Nanobody design against a PF13711 domain protein from Selenomonas

Target sequence: MVKSLPTWGELFGYRLFFWSNENDEPVHIHVCKGVPTPNATKIWIPPTGNPIVAHNHSGIPTKDLNRLLKGIAANKESIVYSWYQHFGRL

Starting nanobody sequence: QVQLQESGGGLVQAGGSLKLSCTASGLTSDIIVLGWFRQIARKKREFVASIGTLLGSTNYLDSVKGRFIISRDDAKNTLYLQMNSLKPEDTAVYYCAAARPGFGEGREEGYDYWGQGTQVTVSS

Backbone model:
């Protein structure tokens, strides 16, 4: 059964987290308000460049999504460190 | 015991350049961000620039972007700040800092270790 890992952190009232079964996917983080759901917004975190919205199926408003992208970019090293601790290097 | 020591500060005329160095010892593998902050008298420390140890990601204060360049030399455990086109408003005590994983890589509260500071004075 798929479970969320402990929350990486919160930005602007949103939880940032990983699912426990991320397999061999490139580094990314999910964003939700409240309890994590399967449609939680997904953000790719490439090794270089800005974070990229993979999908926004949970419908985060554009204003909040833009703030989240900036906040994720400003915390990119910490997020990637946490990914490596859970899933290993890309 | 993480120790950070800044050097390279001094007096320079406006339009000039300086290169700051920060030598580090005792860095643990969980140090993921190195940064520069500055403090103008009677104000909070202001974020200037940071560089990540995992991806090499850089962030800059908007007012220094394009003028300041952060870099590091892993072999020497040294962090640099190349400061070009200096202005009188760049006058401050500059601090080197290091952060373990956490929030606020661009905020003073996110850094765990600090140097003692080096004075940069830009005259008009």
């Amino acid at each position: 059964m798929v479970k969320s890992l402990p929350t990486w952190g919160e930005l602007f009232g949103y939880r940032l987290f990983f699912w426990s079964n991320e397999n061999d996917e490139p580094v990314h983080i999910h964003v939700c308000k409240g309890v994590p759901t399967p449609n939680a917004t997904k953000i790719w975190i490439p090794p270089t460049g800005n974070p990229i919205v993979a999908h926004n199926h949970s419908g985060i408003p554009t204003k909040d999504l833009n703030r989240l992208l900036k906040g994720i970019a400003a915390n990119k090293e910490s997020i990637v460190y946490s990914w490596y601790q859970h899933f290993g290097r890309l | 015991q993480v120790q950070l020591q800044e050097s390279g500060g001094g007096l320079v005329q406006a339009g000039g350049s300086l290169k700051l160095s920060c030598t580090a010892s005792g860095l643990t593998s969980d140090i993921i961000v190195l940064g520069w902050f500055r403090q103008i008298a009677r104000k909070k420390r202001e974020f200037v620039a940071s560089i990540g140890t995992l991806l090499g990601s850089t962030n800059y204060l908007d007012s220094v972007k394009g003028r300041f360049i952060i870099s590091r030399d892993d072999a020497k455990n040294t962090l640099y700040l190349q400061m070009n086109s200096l202005k009188p408003e760049d006058t401050a005590v500059y601090y080197c800092a290091a952060a373990r994983p956490g929030f606020g890589e661009g905020r003073e509260e996110g850094y765990d270790y600090w140097g003692q500071g080096t004075q940069v004075t830009v005259s008009s």

The site combines a helical stretch of the target with a nearby strand. At the start, the nanobody's CDR2 loop surrounds target Glu77, CDR1 lies against Glu77, Ser78 and Tyr81, and CDR3 reaches from the helix to Trp8 and Gly9. Residues are numbered sequentially along each chain, without an antibody numbering scheme. All structures and outcomes here are computed predictions, and none has been tested by experiment.

Each round makes one change to the nanobody and compares it with the parent, meaning the best design so far.

1. What does an added negative charge in CDR1, p.Ser29Asp, do? Predicted binding is essentially unchanged. Ser29 has no consistent contact with the target, and aspartate only grazes target Tyr81. Elsewhere, nanobody Glu105 gains a main-chain hydrogen bond with target Ala74, while Leu54 and Leu55 lose theirs to target Glu77. These shifts may offset each other. The parent stays.

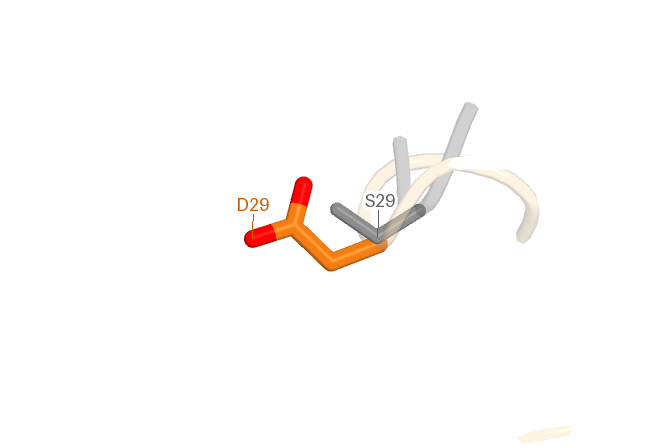
The p.Ser29Asp change, with no target residue near enough to draw; close-ups show the old side chain in gray, the new one in orange and target residues in blue. Only one of the repeated predictions is pictured each time, with dashes for its possible hydrogen bonds; some don't hold up in repeat predictions, and the text doesn't count them.

2. How does a positive charge in CDR2, p.Leu54Lys, fare? Predicted binding is weaker, and the change is dropped. Leu54 rests against target Tyr81 and hydrogen-bonds to Glu77 through its backbone. The lysine variant cannot be placed reliably, so its contacts are unknown. Leucine's branched, nonpolar shape plausibly suits the aromatic ring better, even with an acidic residue nearby.

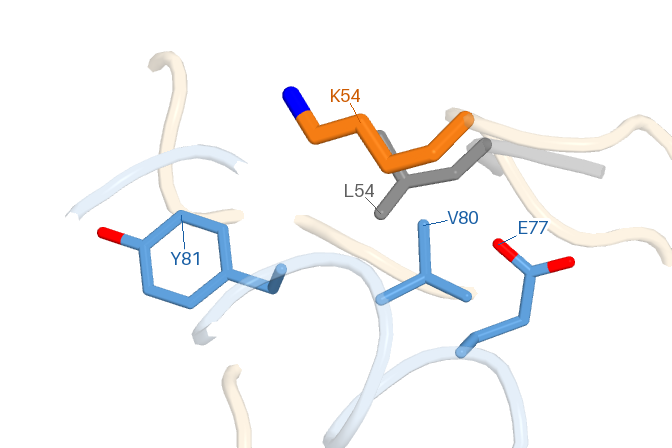
The p.Leu54Lys change with target Glu77, Val80 and Tyr81.

3. What follows from giving a CDR3 glycine a side chain, p.Gly106Leu? The modelled interface improves. Gly106 makes no lasting contact, whereas leucine settles against target Ala74. Covering alanine's methyl group with a nonpolar side chain probably outweighs the side-chain contact that nanobody Ser57 loses with target Glu77. This design becomes the parent.

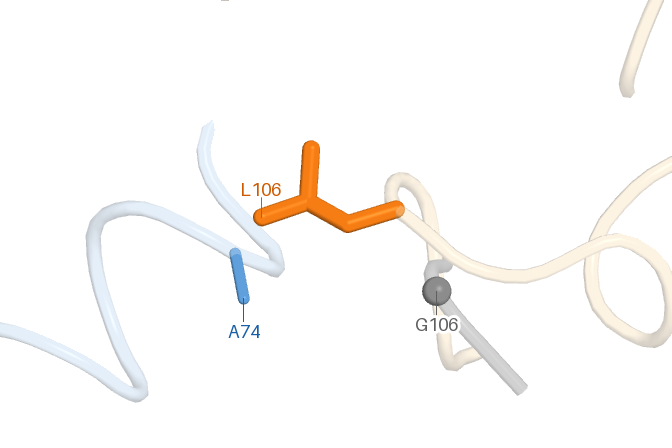
The p.Gly106Leu change with target Ala74.

4. Does removing a charge from CDR3, p.Glu108Ser, matter? The change is predicted to be tolerated, with no clear gain. Neither glutamate nor serine engages the target consistently, which suggests that this position lies outside the working interface. The parent keeps Glu108.

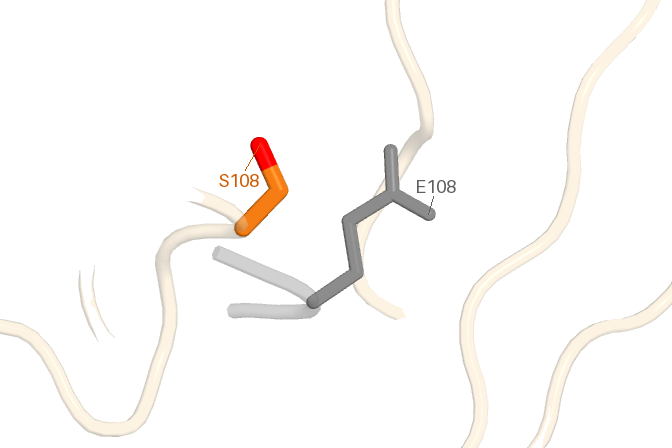
The p.Glu108Ser change, with no target residue near enough to draw.

5. What is the effect of one extra carbon in CDR1, p.Val33Ile? It is predicted to be advantageous. Val33 lies against target Glu77, while isoleucine only brushes Ser78, so the benefit seems indirect. Nanobody Ser57 regains its contact with Glu77, and Asn59 now meets target Ala74 and hydrogen-bonds to its backbone. In exchange, nanobody Ile32 and Glu105 lose contacts with Ser78, and Glu105 no longer rests on target Asn75. The larger side chain may seat CDR2 better. Ile33 joins Leu106 in the new parent.

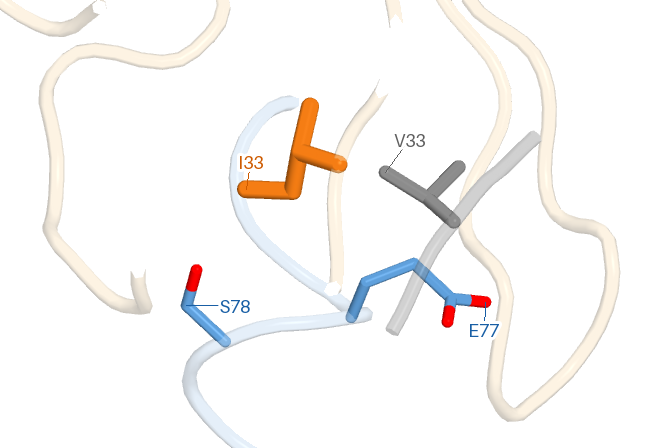
The p.Val33Ile change with target Glu77 and Ser78.

6. What happens when a CDR2 glycine becomes lysine, p.Gly56Lys? The change is expected to reduce affinity and is set aside. The backbone of Gly56 hydrogen-bonds to target Glu77, but lysine holds no regular contact despite its complementary charge. Nanobody Ser57 and Asn59 also lose contacts, although Ile32 regains target Ser78. Glycine can adopt backbone angles that other residues find costly, and this turn may need them.

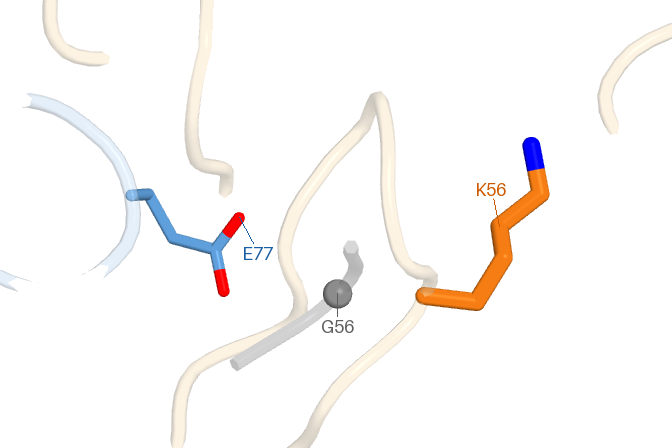
The p.Gly56Lys change with target Glu77.

7. How does an aromatic ring in CDR3, p.Leu106Tyr, compare? The modelled interface deteriorates sharply. Leucine sits against target Ala74, which tyrosine scarcely reaches. Nanobody Ile32 picks up target Ser78, but Gly56 and Ser57 lose their backbone hydrogen bonds to Glu77. The larger, rigid ring probably fits poorly here and shifts the nanobody enough to disturb CDR2. Leu106 stays.

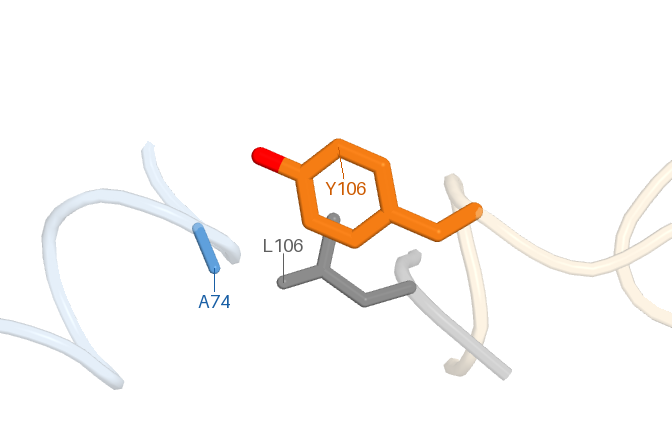
The p.Leu106Tyr change with target Ala74.

8. What about an unbranched nonpolar residue in CDR2, p.Leu54Met? Predicted binding is reduced. Methionine keeps leucine's backbone bond to target Glu77 and its contacts with Val80 and Tyr81, and it extends to Tyr84. However, nanobody Asn59 no longer rests on target Ala74, and Glu105 loses its backbone bond to Asn75. As with lysine, a long, flexible chain may position the loop less well than leucine, which is retained.

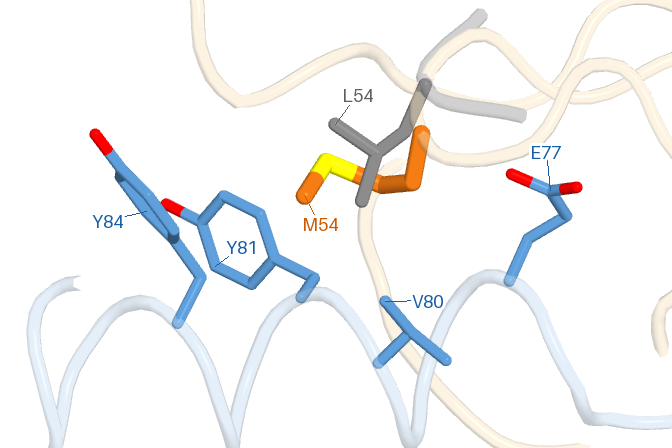
The p.Leu54Met change with target Glu77, Val80, Tyr81 and Tyr84.

9. What comes of exchanging a CDR2 hydroxyl for a longer side chain, p.Ser57Met? Predicted binding is much weaker. Ser57 hydrogen-bonds to target Glu77 through both backbone and side chain. Methionine has no hydroxyl and lies against target Pro47 and Lys76 instead. Nanobody Leu54 and Gly56 also lose their bonds to Glu77, and a new contact between Glu105 and target Ala74 does not compensate. A small hydrogen-bond donor seems necessary beside this carboxylate, and the parent stands.

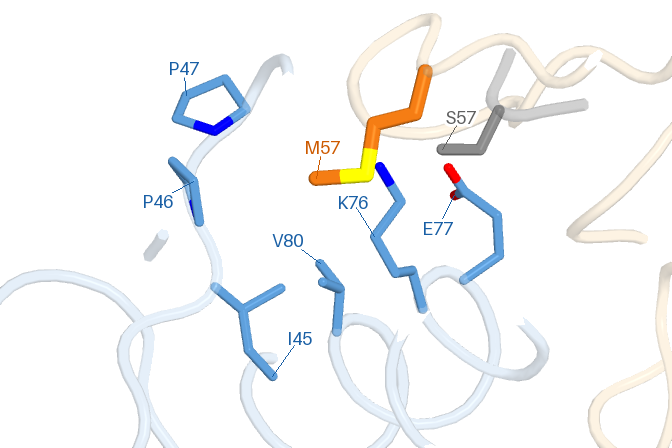
The p.Ser57Met change with target Ile45, Pro46, Pro47, Lys76, Glu77 and Val80.

10. How does the design respond to p.Pro101Leu in CDR3? The change is predicted to be severely damaging and is discarded. Pro101 fits against target Ser78 and Tyr81, whereas leucine keeps only Tyr81. Nanobody Glu105 also loses its backbone bond to target Asn75. Proline's ring probably does two jobs, presenting a compact nonpolar surface and restraining the loop that follows it.

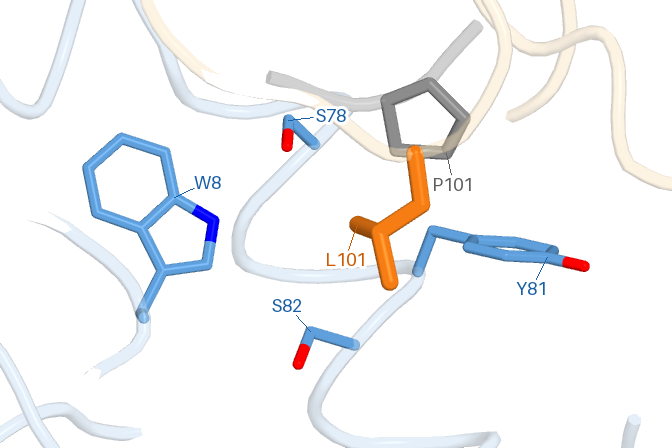
The p.Pro101Leu change with target Trp8, Ser78, Tyr81 and Ser82.

11. What does turning a CDR2 amide into an acid, p.Asn59Asp, do? It is expected to reduce affinity greatly. Asn59 touches target Ala74 and hydrogen-bonds to its backbone, while aspartate only skims Ala73. Nanobody Leu54 and Leu55 lose their bonds to target Glu77, despite new contacts from Ile32, Ser57 and Glu105. Aspartate matches asparagine in size but cannot donate a side-chain hydrogen bond to a carbonyl, which likely explains the loss. Its charge may also be unwelcome near Glu77. Asn59 remains.

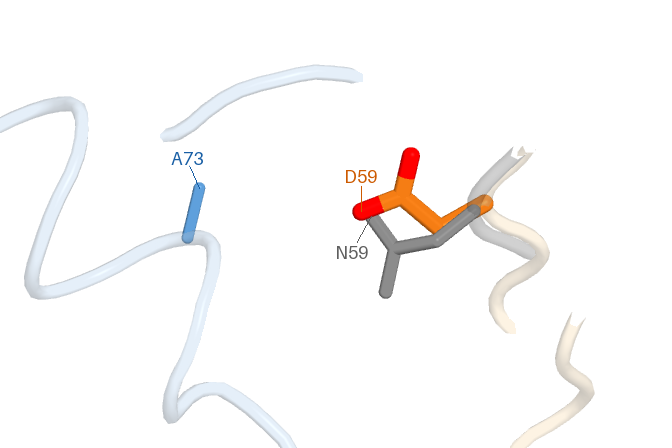
The p.Asn59Asp change with target Ala73, the old nanobody laid onto the new pose.

12. How does a smaller nonpolar residue in CDR3, p.Phe103Leu, fare? Predicted binding is improved. Phe103 contacts target Trp8, Gly9, Leu11 and Asn75, and its backbone hydrogen-bonds to Asn75. Leucine preserves all of this and also reaches Glu10. An aromatic ring therefore appears unnecessary, and the smaller side chain may nestle closer to the strand. The parent now carries Ile33, Leu103 and Leu106.

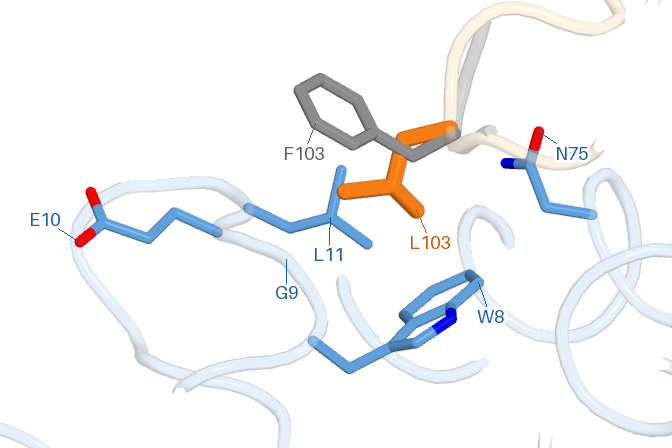
The p.Phe103Leu change with target Trp8, Gly9, Glu10, Leu11 and Asn75.

13. What is the result of stiffening CDR3 with p.Gly102Pro? The modelled interface deteriorates markedly, so the parent is kept. Gly102 forms a backbone hydrogen bond with target Ser78, and proline has no stable contact. Its neighbours suffer too: Pro101 leaves Ser78, and Leu103 leaves target Glu10 and Leu11. Proline lacks a backbone NH and restricts the chain's angles, and either feature could be responsible.

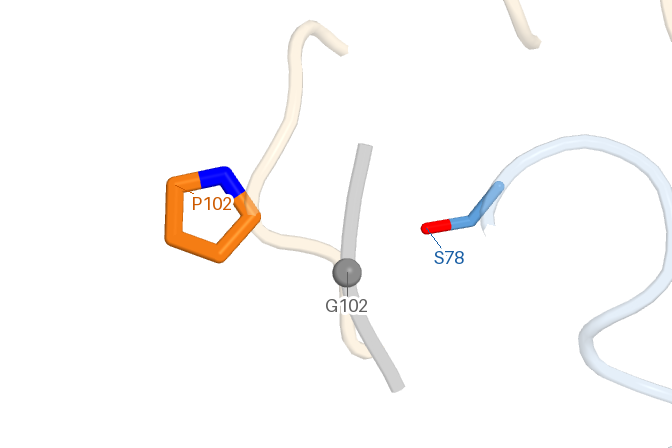
The p.Gly102Pro change with target Ser78.

14. And the same substitution in CDR2, p.Gly56Pro? Predicted binding is far weaker. No trustworthy pose emerges, so the fate of the Gly56 bond to target Glu77 cannot be read directly. Proline has no NH to offer a carboxylate, and together with the lysine result this suggests that the turn depends on glycine's backbone freedom. Gly56 stays.

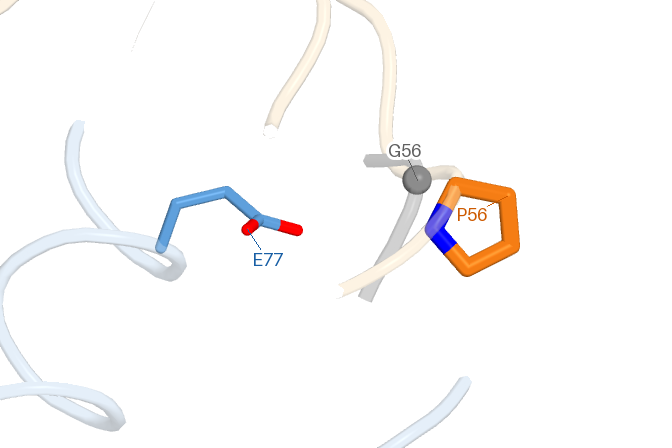
The p.Gly56Pro change with target Glu77, the variant laid onto the earlier design's pose.

15. What does a small polar side chain in CDR3, p.Gly102Ser, do? Predicted binding is about the same. Serine keeps the backbone hydrogen bond that glycine makes to target Ser78 and adds no further contact. Taken with the proline result, this implies that the position needs a suitable backbone but has room for a small side chain. The parent continues with Gly102.

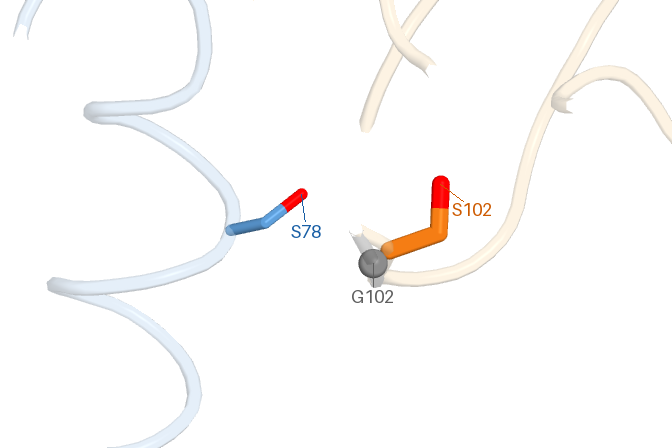
The p.Gly102Ser change with target Ser78.

16. How does a polar replacement in CDR2, p.Leu55Gln, compare? It is predicted to be strongly damaging and is not adopted. Leu55 lies against target Lys76, Glu77 and Val80, with a backbone bond to Glu77. Glutamine keeps most of this, trading Lys76 for Pro47, so the contacts alone do not explain so large a drop. One possibility is that an amide is a poor cover for valine and the nonpolar stem of lysine.

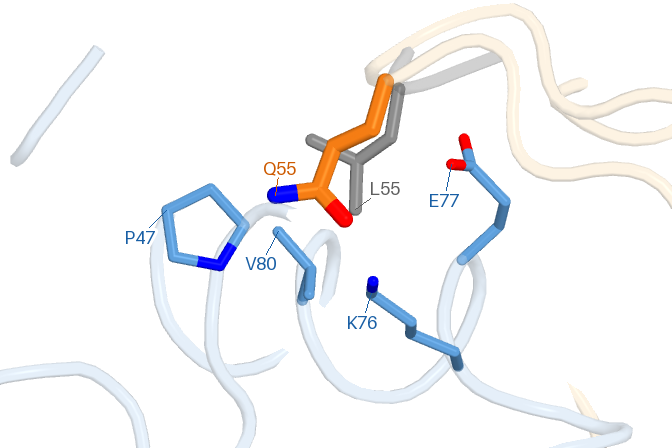
The p.Leu55Gln change with target Pro47, Lys76, Glu77 and Val80.

17. What does p.Leu106Tyr do in a parent that carries Leu103? Predicted binding is again greatly reduced. Tyrosine makes only glancing contact with target Ala74, where leucine sits snugly. Nanobody Ile32 gains target Ser78, but Leu54 and Gly56 lose their backbone bonds to Glu77, and Ser57 no longer rests against it. A similar result in both parents supports the idea that the ring is a poor fit. Leu106 is kept.

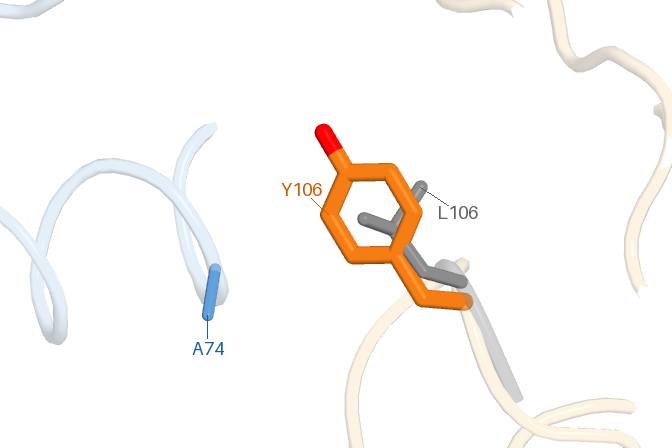
The p.Leu106Tyr change with target Ala74, the old nanobody laid onto the new pose.

18. What follows from placing histidine in CDR2, p.Gly52His? The change is expected to reduce affinity substantially. Gly52 sits just within reach of target Glu77, and the histidine variant has no dependable pose. A likely reason is that the ring takes up space Glu77 needs to enter the loop, so even a slight contact can mark a position with little room. The parent is unaltered.

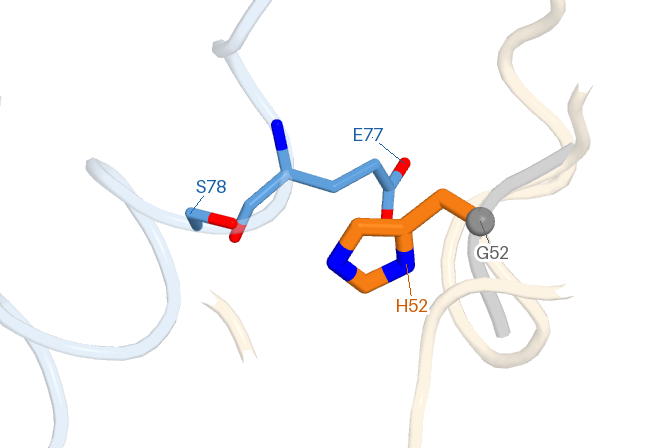
The p.Gly52His change with target Glu77 and Ser78, the variant laid onto the earlier design's pose.

19. How does an acidic residue in CDR3, p.Pro101Glu, fare? The modelled interface deteriorates badly, and the change is rejected. Glutamate keeps neither of proline's partners, target Ser78 and Tyr81. Nanobody Gly102 loses its bond to Ser78, and Leu103 slips from target Gly9 and Glu10. Since nonpolar leucine also fares poorly here, charge is unlikely to be the whole cause, and proline's shape and rigidity probably matter.

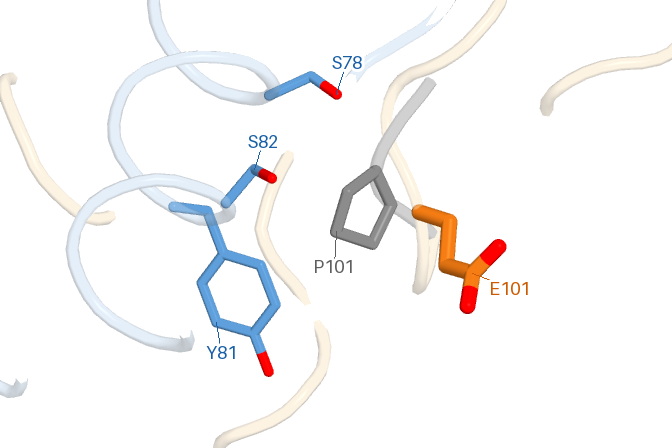
The p.Pro101Glu change with target Ser78, Tyr81 and Ser82.

The best design overall is the one from round 12, combining p.Val33Ile, p.Phe103Leu and p.Gly106Leu. Its interface is modelled with confidence, and its predicted binding is much stronger than that of the starting nanobody.

Final nanobody sequence: QVQLQESGGGLVQAGGSLKLSCTASGLTSDIIILGWFRQIARKKREFVASIGTLLGSTNYLDSVKGRFIISRDDAKNTLYLQMNSLKPEDTAVYYCAAARPGLGELREEGYDYWGQGTQVTVSS

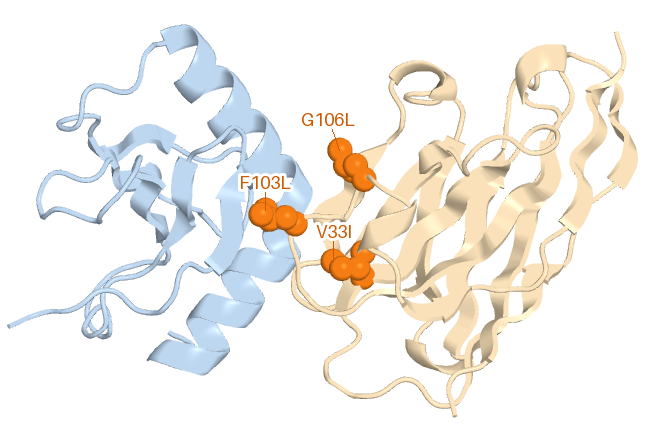
The whole final complex, with the target in pale blue, the nanobody in pale orange and the side chains that differ from the start as orange spheres.

The predictions favor a binder that cradles target Glu77 in hydrogen bonds, supplied here by the backbone of nanobody residues 54 to 57 and the Ser57 hydroxyl. They favor glycine at 52 and 56, apparently for room and backbone freedom, and a neutral amide at 59 to meet the backbone of target Ala74.

Around this polar centre, they favor medium-sized, branched nonpolar side chains. In the final model, nanobody Leu54 covers target Val80, Tyr81 and Tyr84, Leu55 lies on Lys76 and Val80, and Ile32 and Ile33 meet Tyr81 and Glu77 respectively. In CDR3, Leu103 bridges target Asn75 and the strand from Trp8 to Leu11, while Leu106 covers Ala74. Pro101 fits against target Ser78 and Tyr81, and glycine or serine at 102 keeps the backbone bond to Ser78. Positions 29 and 108 appear indifferent to the changes tried.

The predictions argue against lysine at 54 or 56 despite the nearby Glu77, aspartate at 59, proline at 56 or 102, and bulk at 52 or 57. They also disfavor methionine at 54, glutamine at 55, leucine or glutamate at 101, and aromatic rings in place of the leucines at 103 and 106. In these models, a new contact is a poor trade when it unsettles the hydrogen bonds to target Glu77, Asn75 or Ser78.